# Editing an antibody against a LytR/CpsA/Psr domain

The target, from a LytR/CpsA/Psr regulator C-terminal domain-containing protein of Litorihabitans aurantiacus: MRVLNGASVQGLAGRVGEVVSGDGWTTVVPGNYTSPQPQVSTIFYNNEDLLDEAQALGALLGIEPITELADVPTITVVLRPDFQE

The starting antibody Fv: VH: QVQLPESGPRLVKPSETLSLTCSVSGESISKRFIGWTWIRQHPGKGLEWIGNIYIRGKTKYSPSLKTRLTISIDTSKNQFYLRLNSATAADTAVYYCARLRWVRVRRVLRRHNDGVWGQGTTVTVSS VL: DIVMTQSPLSLPVTPGEPASISCRSSQSLLFIFGVSFLDWYLQKPGQSPQLLIYLASNRASGVPDRFSGSGSGTYFTLKISRVEAEDVGVYYCMQSLYFPRTFGQGTKVEIK

The two are predicted to dock like this:
Amino acid sequence: MRVLNGASVQGLAGRVGEVVSGDGWTTVVPGNYTSPQPQVSTIFYNNEDLLDEAQALGALLGIEPITELADVPTITVVLRPDFQE
Amino acid sequence: QVQLPESGPRLVKPSETLSLTCSVSGESISKRFIGWTWIRQHPGKGLEWIGNIYIRGKTKYSPSLKTRLTISIDTSKNQFYLRLNSATAADTAVYYCARLRWVRVRRVLRRHNDGVWGQGTTVTVSS
Amino acid sequence: DIVMTQSPLSLPVTPGEPASISCRSSQSLLFIFGVSFLDWYLQKPGQSPQLLIYLASNRASGVPDRFSGSGSGTYFTLKISRVEAEDVGVYYCMQSLYFPRTFGQGTKVEIK
């Protein structure tokens, strides 16, 4: 999975990636997010088989919008300024 | 049918802690993909969102209340709780708990209140 | 915080006639795929609020088809095609895109 910092908060993707890894997720890659959309923290998934995992991740992180988007390579957490640690 | 009775003291003195319990019946509070929320209604005013809690214990708080606010969950008792420290007269309200469930529209999923609310409990903050 | 402004604040109605309530947000509630995060609630006298419309235009389970929602972005409308006596109460819009969730002031619908 990817955890992308779009909130302009130093080190956020790394810290959230640690929370996710501590919950037993593997292959967590932190990165940066530069697109203006979406304007709120969102979890993307690319196929229906991943929906349950995306919903569990939303409950873990307190992220409510979850959106199916075929073009993401893996489950992708986009963090925006609305995110509360 | 799922029911969410709220309970707790109806009168709280200023500076004391406001504490409420939402007891969930007819459904397990630990059921996957469900969230829980507190909302209050001030006398002669509208509704105010207080905060959400998710099954793993993650919370989202109203920024105006965050420094005084704790929402918690006890899955063994099938209950979730509201604590609001340092109560003032501005905290006088009817307090509701409610259920959050996933809904999907056009590839977008999000949690919403699906019409399952508690009956509300009136809390008065007064000396 | 997103300010939600309802109009009118008081709406006296005659049963059988249509009613319309507007809601304006201080920022766009438009999300990706054309989804607007605006919900409508009704609080009947002495009752808890109940969900009527979610995500601008979708009727909640059990809500009669005389209720409809429309709009996108910053301006939304709730319509009741033929008001019934049981429709009296206070109607609230709520934005659910940003935290904190915020409600409009309410529109009191009552029989005149």

The site spans a helical face around target Gln55 and Ala59, a strand from Pro65 to Glu68, and nearby loops, including Gln37 to Val40 and the C-terminal tail. Numbering is sequential along each chain, and antibody residues are marked heavy or light.

All structures and outcomes here are computed predictions, untested in the laboratory. Each step is compared with the working design, the best so far.

## Step 1: Heavy 109

Problem: What does heavy p.Leu109Ser do?

Solution: It is predicted to be harmless but no improvement. This CDR-H3 position stops packing against target Tyr45, Leu51 and Ile66 but keeps its backbone hydrogen bond to Ile66, suggesting the side chain is dispensable.

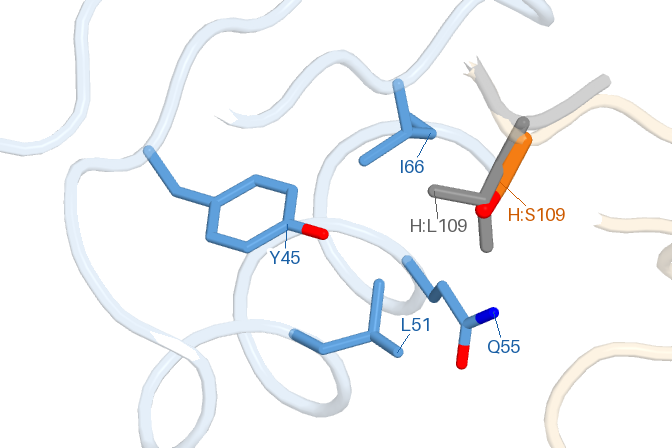
Heavy p.Leu109Ser near target Tyr45, Leu51 and Ile66, with the old side chain gray, the new orange and target residues blue. Here and below, any dashes link polar atoms that lie close in one sampled model; the text goes by what most predictions agree on, which may be fewer bonds.

## Step 2: Heavy 61 and 109, light 97

Problem: What about heavy p.Tyr61Asn and p.Leu109Phe with light p.Leu97Tyr?

Solution: The predicted effect is neutral. Heavy Asn61 keeps the backbone bond to target Gln84, while heavy Phe109 loses leucine's packing and backbone bond. Light Tyr97 holds target Val40 but releases Gln39. The starting design stays.

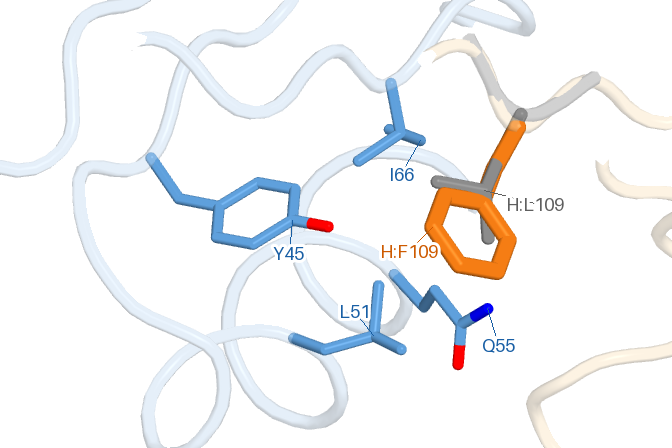
Heavy p.Leu109Phe near target Tyr45, Leu51 and Ile66.

## Step 3: Heavy 56, 102 and 109

Problem: How do heavy p.Arg56His, p.Trp102Leu and p.Leu109Ile fare?

Solution: They are predicted to be harmless, without gain. Heavy His56 trades a salt bridge with target Asp23 for packing on Leu60. Heavy Leu102 keeps only target Gln55, losing Glu64 and Ile66, and heavy Ile109 reproduces leucine's contacts.

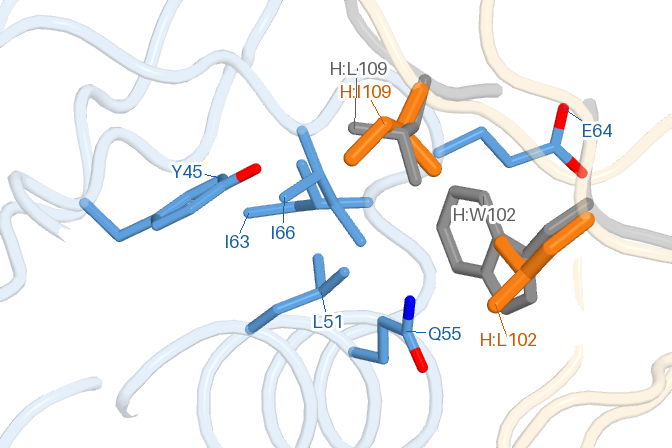
Heavy p.Leu109Ile and p.Trp102Leu near target Leu51, Gln55, Glu64 and Ile66.

## Step 4: Heavy 32, 107 and 108

Problem: What follows from heavy p.Arg32Ser, p.Arg107His and p.Val108Ile?

Solution: The prediction hardly moves, so the starting design remains. Heavy Ser32 loses the salt bridge to target Asp52. Heavy His107 keeps the backbone bond to target Glu68, and heavy Ile108, like valine, only grazes the strand.

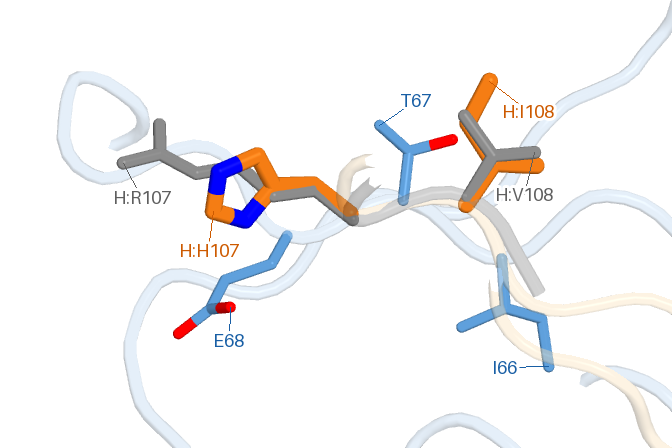
Heavy p.Arg107His and p.Val108Ile beside target Ile66, Thr67 and Glu68.

## Step 5: Heavy 33, 60 and 109

Problem: What happens with heavy p.Phe33Lys, p.Lys60Arg and p.Leu109Ser?

Solution: The trio is predicted to be helpful and becomes the working design. Heavy Lys33 replaces ring packing on target Asp52 and Gln55 with a salt bridge to Asp52. Heavy Arg60, in CDR-H2, hydrogen-bonds to the target backbone at Gly62 as well as Asp82. Heavy Ser109 was neutral alone, so the other two probably contribute.

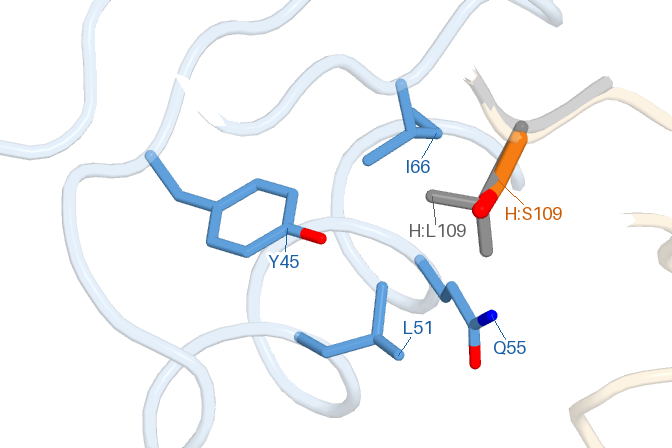
Heavy p.Leu109Ser near target Tyr45, Leu51 and Ile66.

## Step 6: Heavy 100 and 108, light 37

Problem: What comes of heavy p.Leu100Glu and p.Val108Thr with light p.Phe37Arg?

Solution: The set is predicted to be very harmful and is dropped. The original residues only brush target Glu64 to Thr67, and the variant cannot be placed reliably. Repulsion between heavy Glu100 and target Glu64 is one possible cause.

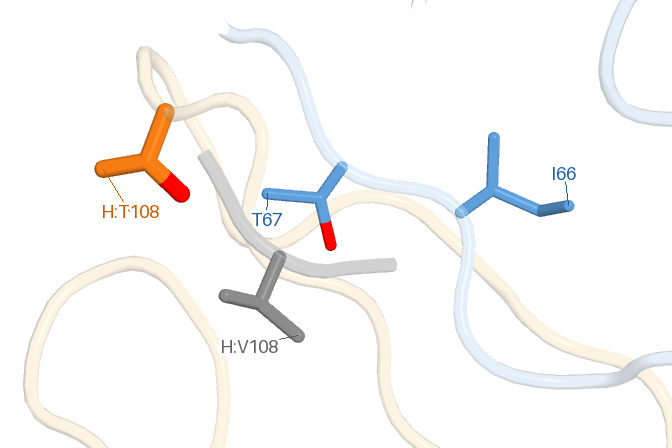
Heavy p.Val108Thr near target Ile66 and Thr67, overlaid on the earlier pose.

## Step 7: Heavy 60 and 109, light 31

Problem: How about heavy p.Arg60His and p.Ser109Ile with light p.Phe31Ala?

Solution: Substantial harm is predicted, and nothing carries forward. Light Ala31, in CDR-L1, loses the ring's packing against target Pro38, Val40, Thr42 and Pro65. Heavy His60 loses the bond to target Asp82. Either loss could outweigh the packing that heavy Ile109 restores.

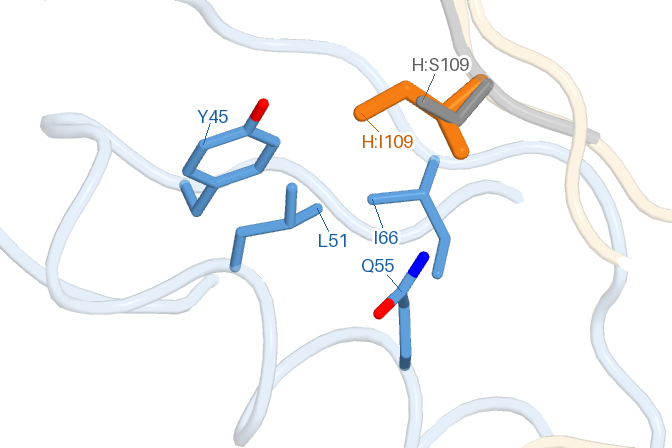
Heavy p.Ser109Ile near target Tyr45, Leu51 and Ile66.

## Step 8: Heavy 110, light 31 and 37

Problem: What do heavy p.Arg110Lys and light p.Phe31Trp and p.Phe37Tyr do?

Solution: They are predicted to be very harmful and are discarded. Light Trp31 keeps phenylalanine's contacts and adds target Gln39 and a hydrogen bond to Thr67, though light Ile32 loses target Phe44. The other edited positions remain peripheral. These contacts do not explain so large a drop.

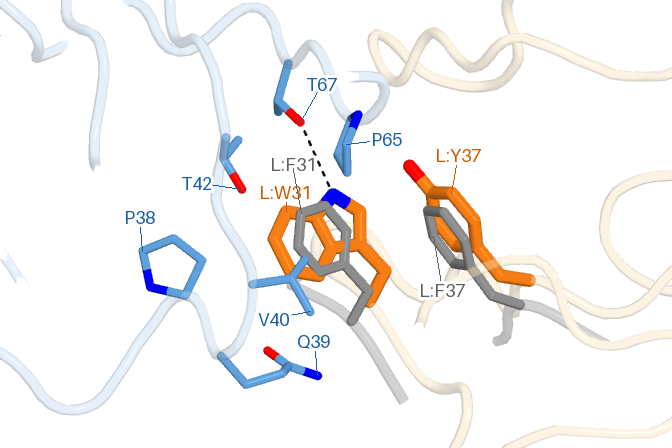
Light p.Phe31Trp and p.Phe37Tyr near target Pro38, Val40, Pro65 and Thr67.

## Step 9: Heavy 56, 100 and 101

Problem: Where do heavy p.Arg56Lys, p.Leu100Lys and p.Arg101Glu lead?

Solution: Predicted to be helpful, all three join the working design. Heavy Lys100 forms a salt bridge with target Glu64, which leucine could not. Heavy Lys56 keeps the bridge to target Asp23 and adds packing on Ala59 and Leu60. Heavy 101 makes no lasting contact either way, and heavy Lys33 loses its bridge. No edit can be credited alone.

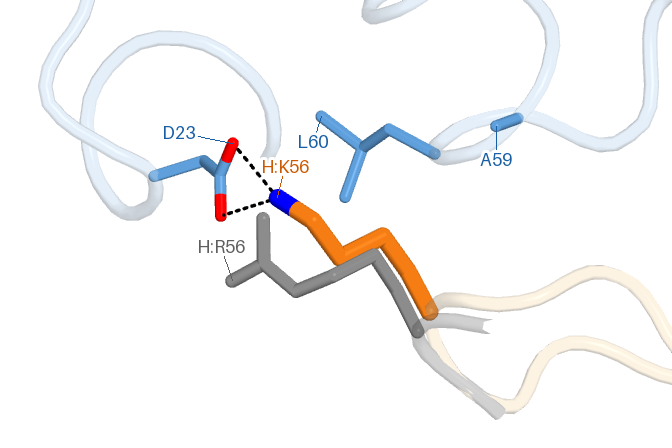
Heavy p.Arg56Lys near target Asp23, Ala59 and Leu60.

## Step 10: Heavy 102

Problem: What does heavy p.Trp102Met change?

Solution: It is predicted to be harmless, with no advantage, so tryptophan stays. Methionine leaves target Gln55, keeps Ile66 and reaches Gly58, Ala59 and Glu64. Along with step 3, this suggests several hydrophobic shapes fit.

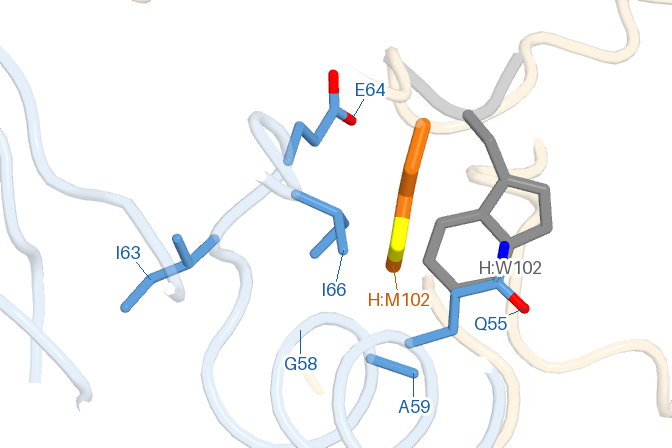
Heavy p.Trp102Met near target Gln55, Ala59, Glu64 and Ile66.

## Step 11: Heavy 54 and 107, light 33

Problem: How do heavy p.Tyr54Gln and p.Arg107Lys fare with light p.Phe33Tyr?

Solution: The combination is predicted to be severely harmful and is set aside. Heavy Gln54 loses tyrosine's packing on target Gly62 and Glu64 and its hydrogen bond to Glu64, a plausible cause. Light Tyr33 adds a bond to the backbone of target Glu68, while heavy 107 has no stable partner before or after.

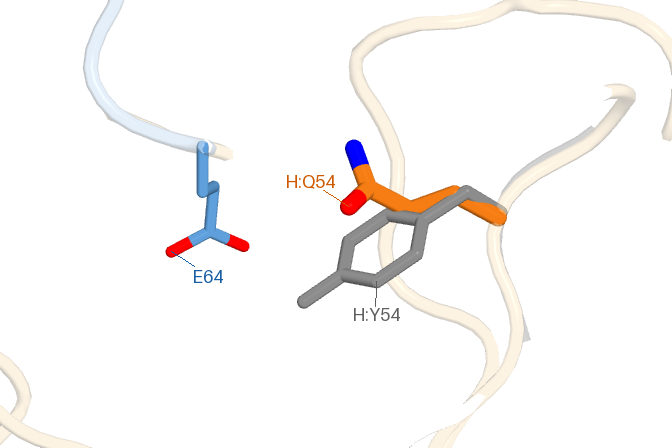
Heavy p.Tyr54Gln beside target Glu64, with the old binder overlaid on the new pose.

## Step 12: Heavy 33 and 105, light 37

Problem: What about heavy p.Lys33Tyr and p.Val105Arg with light p.Phe37Tyr?

Solution: The prediction is strongly harmful, so none is kept. Heavy Val105 pairs its backbone with target Ile66 and Glu68 and packs on Thr67. Arginine loses all of this, perhaps because valine better suits a strand. Heavy Tyr33 gains target Gln55, while light Tyr37 loosens from target Pro65.

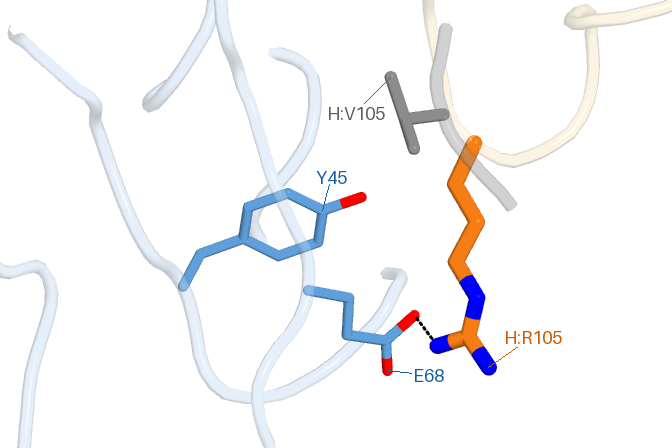
Heavy p.Val105Arg near target Tyr45 and Glu68, with the old binder overlaid on the new pose.

## Step 13: Heavy 56, 60 and 101

Problem: What follows from heavy p.Lys56Tyr, p.Arg60Lys and p.Glu101Arg?

Solution: These are predicted to be harmful and are not retained. Heavy Tyr56 packs on the target helix but cannot form the salt bridge to Asp23. Heavy Lys60 holds target Asp82 but loses Gln84, and heavy 101 remains unengaged. Both losses may contribute.

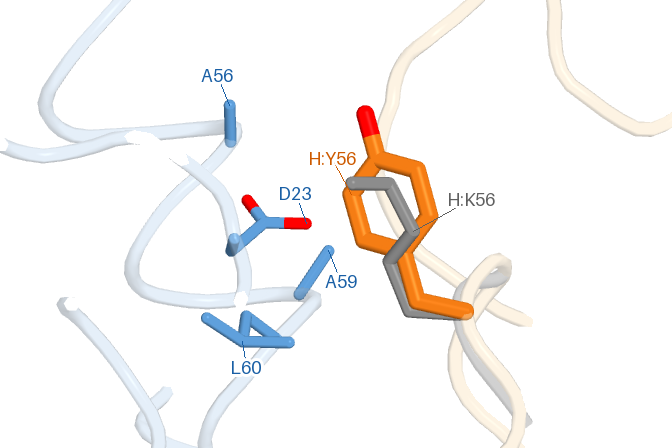
Heavy p.Lys56Tyr near target Asp23, Ala56, Ala59 and Leu60.

## Step 14: Heavy 100

Problem: What does heavy p.Lys100Glu do?

Solution: The charge reversal is predicted to be harmful, so lysine stays. The salt bridge to target Glu64 disappears, and heavy Ile34, Asn52 and Tyr54 also lose contacts with that residue. This isolated edit suggests positive charge suits the position.

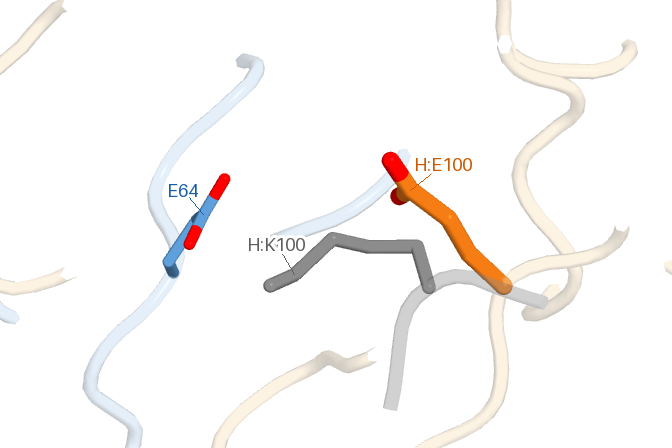
Heavy p.Lys100Glu beside target Glu64.

## Step 15: Heavy 107

Problem: How does heavy p.Arg107Lys fare alone?

Solution: It is predicted to be helpful and enters the working design. Where arginine had no stable contact, lysine bridges target Glu48 and Glu68. Heavy Val103 also gains a backbone bond to target Glu64, suggesting a better-seated loop. The same lysine made no bridges in step 11, so its benefit appears to depend on context.

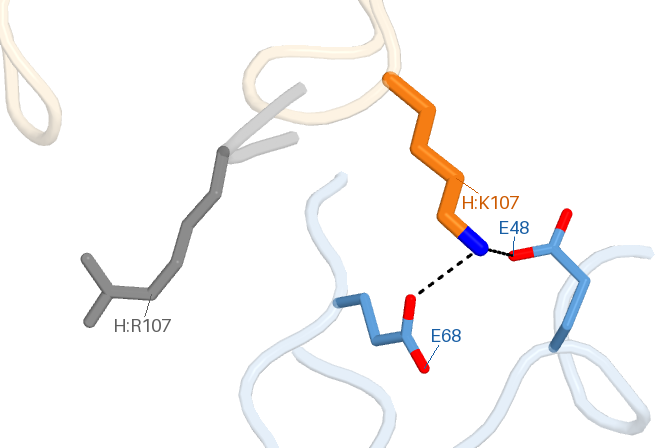
Heavy p.Arg107Lys near target Glu48 and Glu68, with the old binder overlaid on the new pose.

## Step 16: Heavy 60

Problem: What is the effect of heavy p.Arg60Ser?

Solution: Harm is predicted, and arginine stays. Serine seems too short to maintain the hydrogen bonds to target Gln84 and the Asp82 backbone. The pose shifts, and heavy Ile34 loses its packing on target Gly58, Ala59 and Glu64.

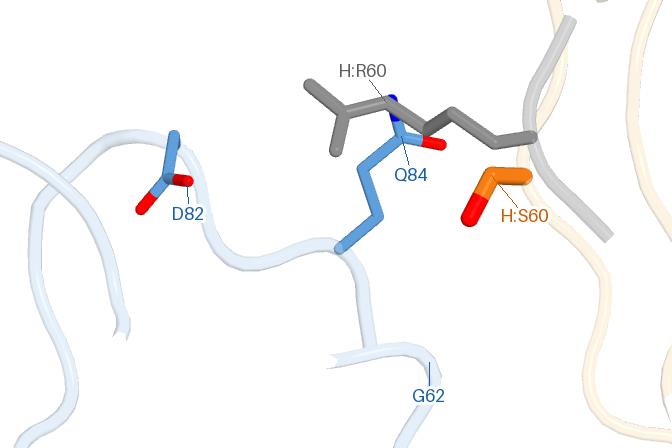
Heavy p.Arg60Ser near target Gly62, Asp82 and Gln84.

## What this target wants

The best design, from step 15, is predicted to be far better than the start: VH: QVQLPESGPRLVKPSETLSLTCSVSGESISKRKIGWTWIRQHPGKGLEWIGNIYIKGKTRYSPSLKTRLTISIDTSKNQFYLRLNSATAADTAVYYCARKEWVRVRKVSRRHNDGVWGQGTTVTVSS VL: DIVMTQSPLSLPVTPGEPASISCRSSQSLLFIFGVSFLDWYLQKPGQSPQLLIYLASNRASGVPDRFSGSGSGTYFTLKISRVEAEDVGVYYCMQSLYFPRTFGQGTKVEIK

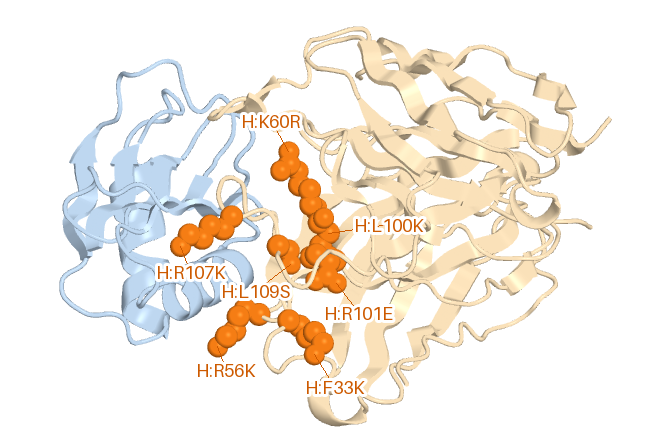
The final complex, with the target pale blue, the binder pale orange and changed side chains as orange spheres.

The predictions favor positive charges placed against the target's acids: heavy Lys100 at Glu64, heavy Lys107 between Glu48 and Glu68 and, less certainly, heavy Lys56 at Asp23. Heavy Asn52, heavy Tyr54 and light Arg101 also converge on target Glu64, while the long heavy Arg60 holds the target's tail.

Heavy Val103 and Val105 pair with the target backbone around Ile66, and light Phe31 covers the patch around target Val40 and Pro65. Heavy 102 accepts several hydrophobic side chains, and heavy 109 tolerates varied sizes.

The predictions most directly disfavor an acid at heavy 100 and a short side chain at heavy 60. Replacing heavy Tyr54, heavy Val105, light Phe31 or light Phe37 also looks risky, though each was changed only alongside other edits.